# Tuning a minibinder against a TfoX/Sxy family protein

The target is a bacterial protein of the TfoX/Sxy family, or possibly one domain of it.

Target sequence: MPPDPTLVIRLREACLPHGAVEKSMFGGLAFMVRGHMACGILGRDLMARVGPPAAAAALGRPGVRPMDFTGRPLAGYLYVGPAGTRTDRMLADWVRACVSFVGSLPPRTTGSPRRRAPGKKSGTAGVKAAKSGSRRSPRG

Its site centres on strands lined with hydrophobic side chains, including M25, M37, L42, M47, Y77 and Y79. The target's loops add F26, M67, F69 and L74, along with polar T70 and positively charged R72 and R108.

Starting binder, 74 residues: QLAFEDKPPDDLDDRDIEEIVRFGEARILERARRRLAVLFVYVMSVEGSPLVSPRAKRQLLELYREYLEVVERQ

Co-folded model of the target and the binder:
Amino acid sequence: MPPDPTLVIRLREACLPHGAVEKSMFGGLAFMVRGHMACGILGRDLMARVGPPAAAAALGRPGVRPMDFTGRPLAGYLYVGPAGTRTDRMLADWVRACVSFVGSLPPRTTGSPRRRAPGKKSGTAGVKAAKSGSRRSPRG
Amino acid sequence: QLAFEDKPPDDLDDRDIEEIVRFGEARILERARRRLAVLFVYVMSVEGSPLVSPRAKRQLLELYREYLEVVERQ
């Protein structure tokens, strides 16, 4: 099931000013901001990460439904049907809310977790001699 | 009840993925369309995560694709 081509074009335009990075996946499309998924498309619906207070406040709006896996809502995420994205202004408002929330989060690094600080140079404070000897250096 | 329900998707780890896959496979014929969106979010959230092994990422993606296939048959 490909994402709705018209909604794709519209969402790309709405996301462009925010510097979002587009990522494809089967059935859908995601827009990433600072390494977080801000919004996306699945079929004809918008997936929107607006954060928990905004999500709760929006549940009465046209086409808005909670996203849930077990019957419990995924906090901060909404599923927004065509009625909630009917105009480009409505879509831009959703995108702005998503980008605002995601922008408040710590950025996700793309760096390798492989980076280890060389902590062995701390002289006497915590000699990390990588030796298997029974080295107990109590320090004060 | 389920540990993964209490976590932002950014914080999921291998044990969460195992639980998600087990729960999702057992119930694939129910609410597939509703669950598909959360699975999409989970896949995207773990893609660059150092907390989730490549094997767990693949298992989650496979679950998502199974759900997508069910939804497409409707």

The binder lays its second helix across this site, with further contacts from its N-terminal loop and its first and third helices. Every structure and binding outcome here is computed, not measured. Each variant makes one swap in the parent, the best design so far. Residues belong to the binder unless marked as the target's.

1. Relative to the parent, would P9K be expected to raise or lower binding? Result: Lower it, most likely, and by a lot. In the N-terminal loop, P9 rests against target L74 and Y77, whereas lysine finds no lasting partner. The binder shifts, and F4 and E5 lose contacts around target T70. The rigid proline may help hold this loop in place.

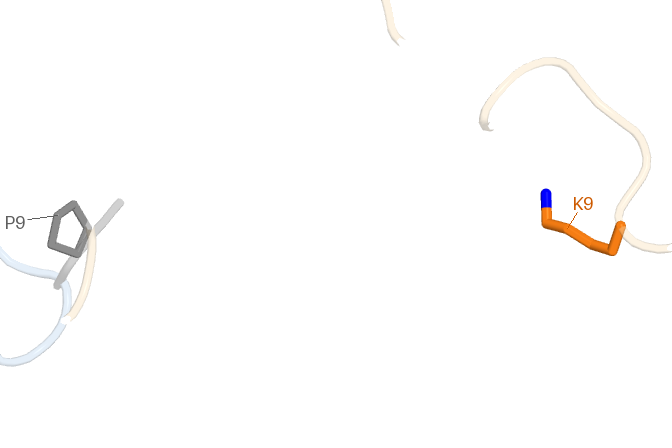
P9K, with the old binder laid onto the new pose, the old side chain gray and the new one orange; target residues, otherwise blue, are too distant to draw. Dashes in these pictures mark polar contacts in a single prediction; only those that persist from model to model count as bonds in the text.

2. Does L2I reduce predicted binding? Result: Yes, it reduces it. Near the start of the same loop, L2 only grazes target T70, and isoleucine makes no stable contact. F4 also leaves target F69 and T70, and E5 loses its hydrogen bond, so the cost may come from disturbing the neighbours.

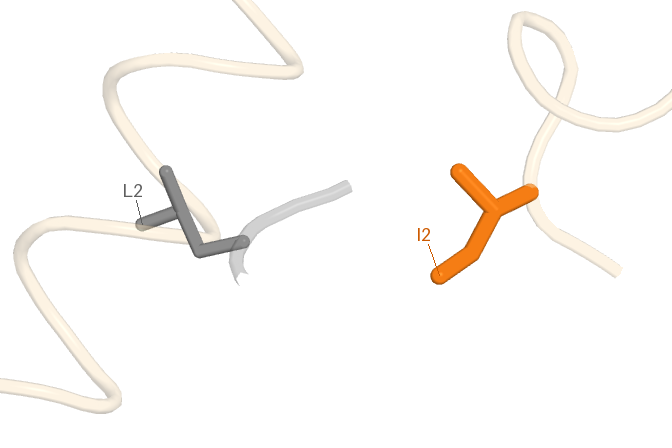
L2I, with the old binder laid onto the new pose and no target residue near enough to draw.

3. Is E5D predicted to be favourable or unfavourable for binding? Result: Favourable. The loop's E5 lies against target T70 and R72, with a hydrogen bond to the first and a salt bridge to the second. Aspartate keeps everything but the salt bridge. A shorter side chain may be easier to hold still, though the contacts alone do not explain the gain. This variant becomes the parent.

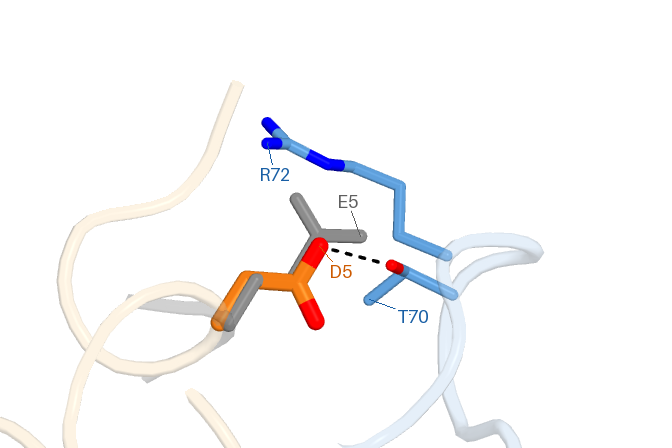
E5D beside target T70 and R72.

4. Does A37P rate as positive, negative or null for predicted affinity? Result: Positive, most likely. In the second helix, A37 touches target Y79, while proline also reaches target L42 and M67. Proline often strains a helix, but this hydrophobic spot seems to accommodate it, whether or not the added packing causes the gain. The parent now carries E5D/A37P.

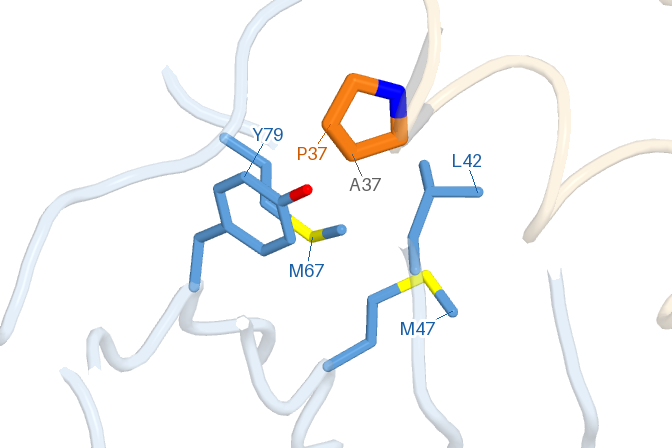
A37P among target L42, M47, M67 and Y79.

5. Is the P9L variant a gain, a loss or neutral for modelled binding? Result: Loss. Leucine keeps proline's contact with target Y77 but not with target L74. Next door, D10 loses its links to target H36 and R49, suggesting that a hydrophobic side chain alone cannot maintain the loop's shape.

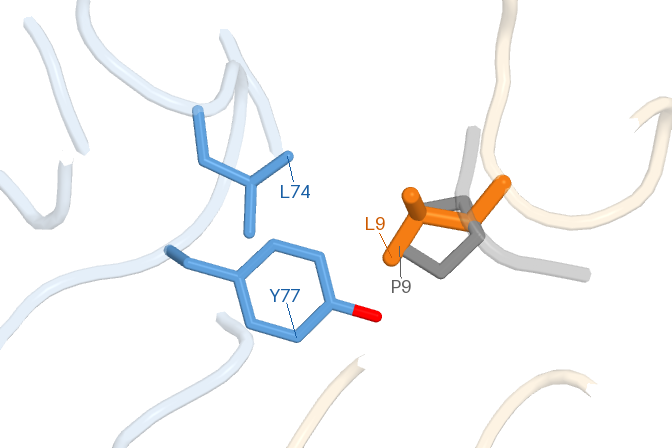
P9L beside target L74 and Y77.

6. Would D10W be expected to raise or lower binding relative to the parent? Result: Lower it, most likely. This loop aspartate forms a hydrogen bond with target H36 and salt bridges with target R49 and R108. Tryptophan merely leans on target R108. A small acid probably suits this positive patch better than a large, neutral ring.

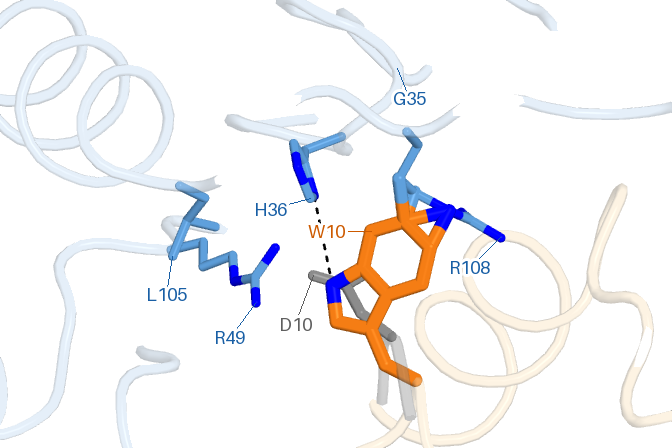
D10W with target G35, H36, R49, L105 and R108.

7. Does F23W reduce predicted binding? Result: No, binding holds. From the first helix, both phenylalanine and tryptophan sit against target F69 and T70. The larger ring apparently fits but finds no new partner, and the parent keeps F23.

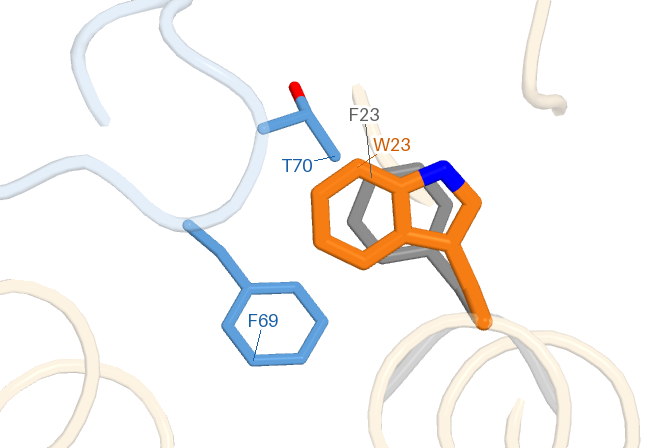
F23W beside target F69 and T70.

8. Is P9W favourable or unfavourable for computed binding? Result: Strongly unfavourable. Tryptophan touches target L74 and Y77 just as proline does, yet D10 again loses target H36 and R49. With lysine, leucine and tryptophan all falling short, proline's constrained backbone looks like the important feature.

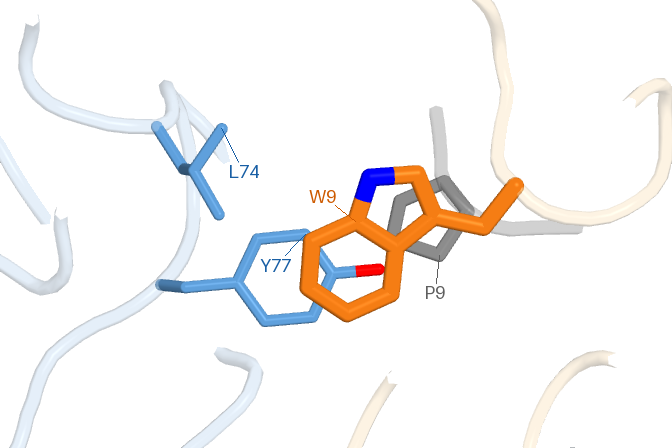
P9W beside target L74 and Y77.

9. Is M44Y positive, negative or null for predicted affinity? Result: Null, most likely. In the second helix, tyrosine keeps methionine's packing with target K23, M25, A30 and M37, and adds hydrogen bonds to the backbone of target M25 and G28. Meanwhile F40 trades target M25, L29 and A30 for target G40 and I41, which may offset any benefit. M44 stays.

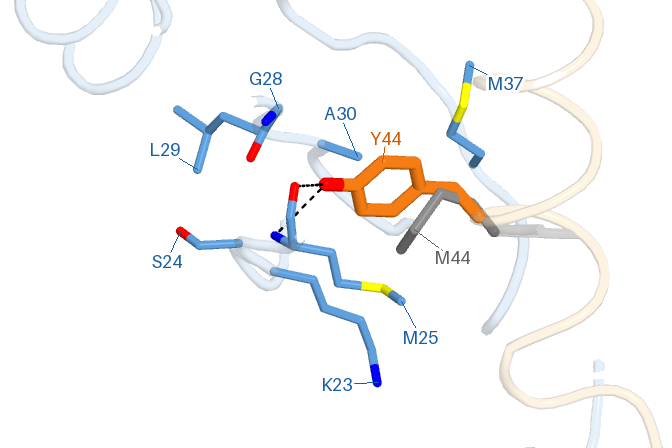
M44Y with target K23, S24, M25, G28, L29, A30 and M37.

10. Should F23M be labelled a gain, a loss or neutral for predicted binding? Result: Neutral. Methionine covers target F69 and T70, as phenylalanine and tryptophan do. A sizeable hydrophobic group seems sufficient here, aromatic or not, and the parent is unchanged.

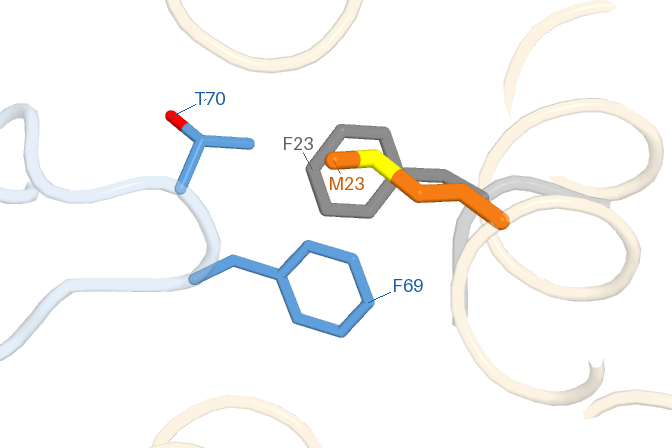
F23M beside target F69 and T70.

11. Compared with the parent, would D11E be expected to raise or lower binding? Result: Neither; it would likely leave binding unchanged. Neither acid makes lasting contact with the target from this loop position, so the extra length probably has nothing to act on. D11 stays.

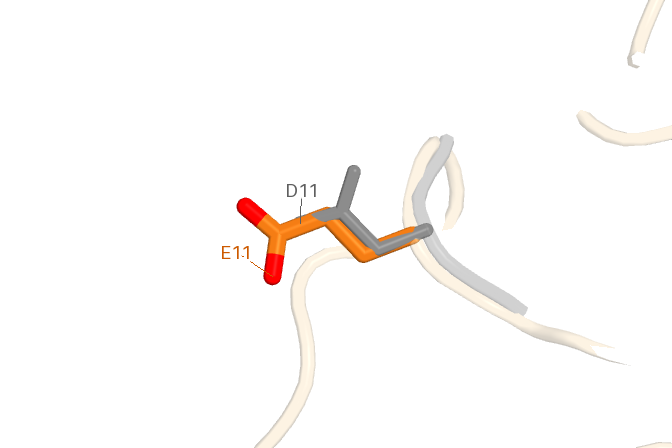
D11E, with no target residue close enough to show.

12. Does R35N reduce modelled binding? Result: Yes, it reduces it. R35, in the second helix, lies along target F69 and hydrogen bonds to its backbone. Asparagine still touches that residue but bonds to the backbone of target T70 instead. F4 and D5 lose their hold on target T70 while the binder's loop gains contacts with target R72, apparently a poor exchange.

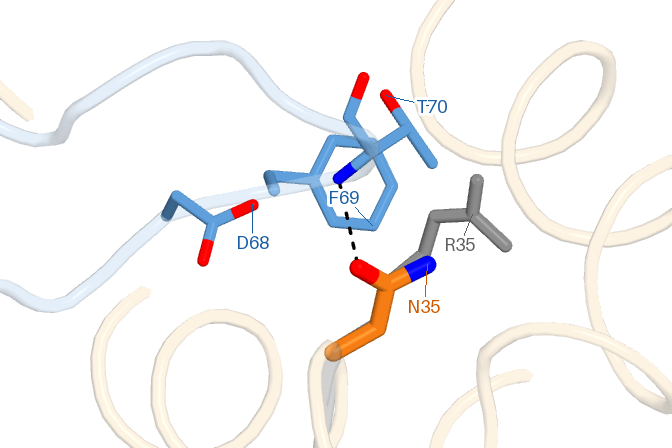
R35N with target D68, F69 and T70.

13. Is E47Q predicted to be favourable or unfavourable for binding? Result: Neither; it looks neutral. E47, in the second helix, only brushes target K23, and glutamine has no steady partner. The charge seems to contribute little, and the swap is not kept.

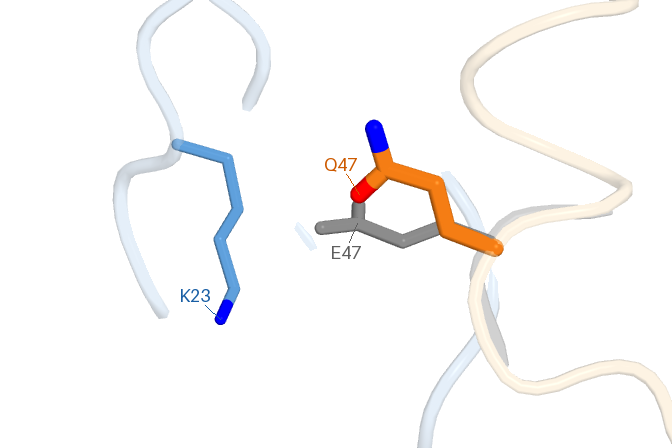
E47Q near target K23.

14. Does E47D rate as positive, negative or null for computed affinity? Result: Null, most likely. Aspartate turns that glancing contact with target K23 into a salt bridge. Pairing charges also costs them some contact with water, which may be why nothing is gained. E47 stays.

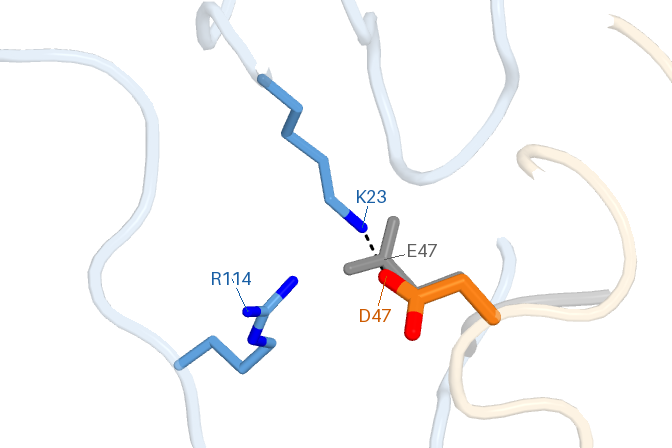
E47D with target K23 and R114.

15. Is the R65I variant a gain, a loss or neutral for predicted binding? Result: Neutral. In the third helix, arginine and isoleucine both rest on target F26. That suggests the contact needs only a stretch of hydrocarbon, which the parent's R65 already supplies.

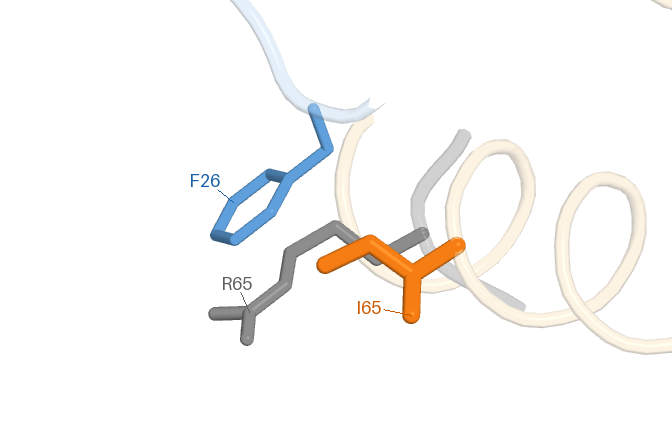
R65I beside target F26.

16. Would E72W be expected to raise or lower binding against the parent? Result: Neither; binding would likely stay the same. Near the end of the third helix, E72 touches target M1 and hydrogen bonds to its backbone. Tryptophan keeps only the packing, so the bond appears dispensable. The parent keeps E72.

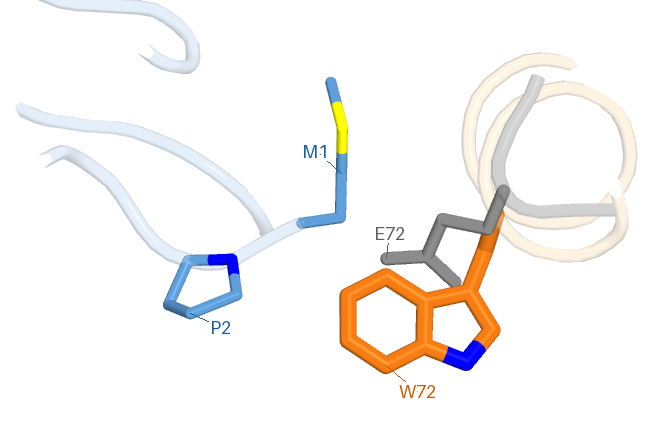
E72W with target M1 and P2.

17. Does D6E reduce predicted binding? Result: No, binding holds. Both acids form a salt bridge from the N-terminal loop to target R72. The longer glutamate also packs against that arginine, with no evident benefit, so D6 stays.

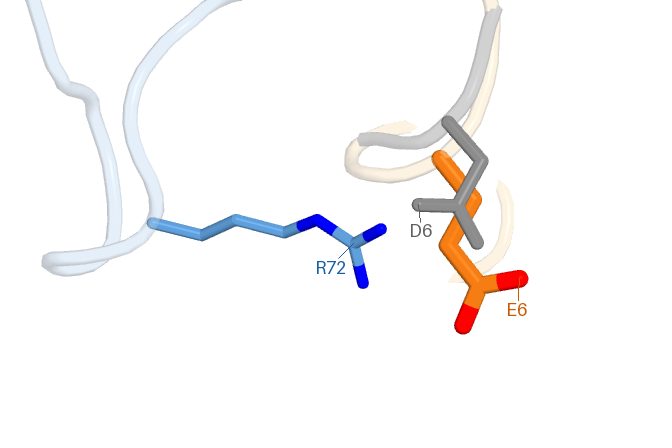
D6E beside target R72.

18. Is V38A favourable or unfavourable for modelled binding? Result: Neither; it looks neutral. In the second helix, V38 touches target M67, D68, F69 and L74, and alanine keeps all but the last. Y42 picks up target L74, perhaps compensating. The parent keeps valine.

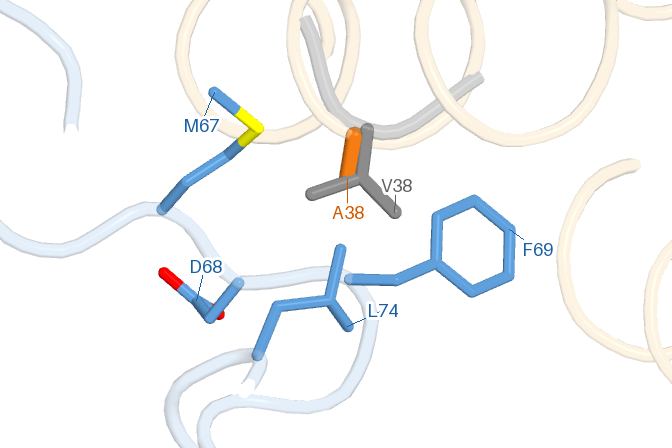
V38A among target M67, D68, F69 and L74.

19. Is P37G positive, negative or null for predicted affinity? Result: Null, most likely. Glycine gives up proline's packing with target L42, M67 and Y79, but its backbone and that of R34 now hydrogen bond to target Y79. Polar contacts may replace the packing, or both residues may let the helix adjust in a way alanine does not. P37 stays.

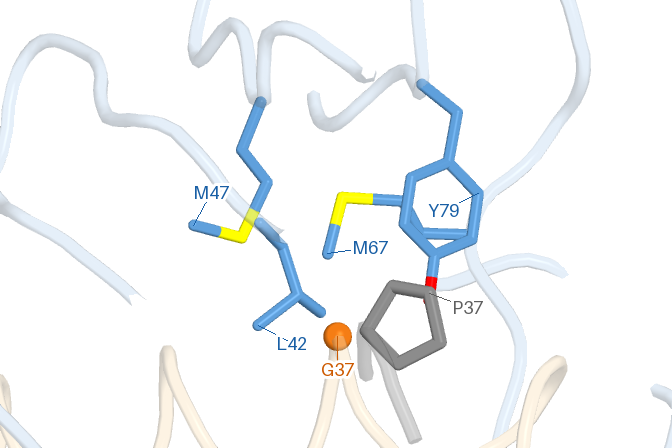
P37G among target L42, M47, M67 and Y79.

The best design overall is E5D/A37P, which is predicted to bind far better than the starting binder.

Final sequence: QLAFDDKPPDDLDDRDIEEIVRFGEARILERARRRLPVLFVYVMSVEGSPLVSPRAKRQLLELYREYLEVVERQ

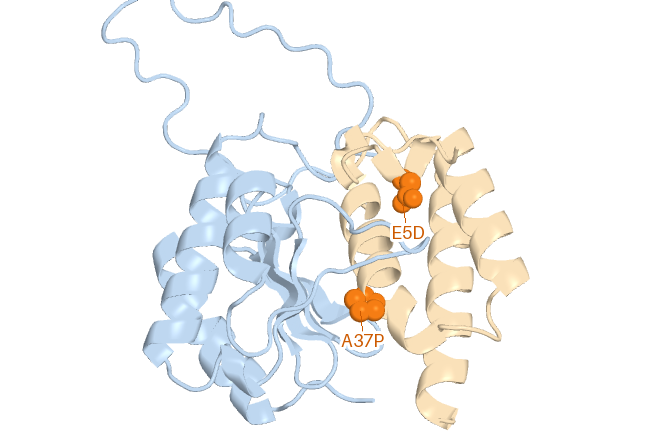
The final complex, with the target pale blue, the binder pale orange and the side chains changed by E5D/A37P as orange spheres.

So what does this target want? In the predictions, the binder's second helix supplies a hydrophobic core, with L36, F40, V41 and M44 on the target's strands. F4, I20, F23 and L39 gather around target F69, while Y64 and L68 cover target F26. Most of these are never swapped, so their importance is inferred from contacts alone.

The predictions favour a short acid at position 5 beside target T70, proline at 9 against target L74 and Y77, and aspartate at 10 facing target R49 and R108. In the second helix they prefer arginine to asparagine at 35, and proline to alanine at 37, where glycine does about as well as proline. Position 23 accepts several large hydrophobic side chains, and positions 6, 11, 38, 44, 47, 65 and 72 tolerate the swaps tried.

The swaps to avoid, on this evidence, are those that loosen the N-terminal loop's grip on target T70 or on target H36 and R49, even ones as mild as L2I. A new hydrogen bond or salt bridge does not guarantee better predicted binding, so judge each swap by what happens to its neighbours too.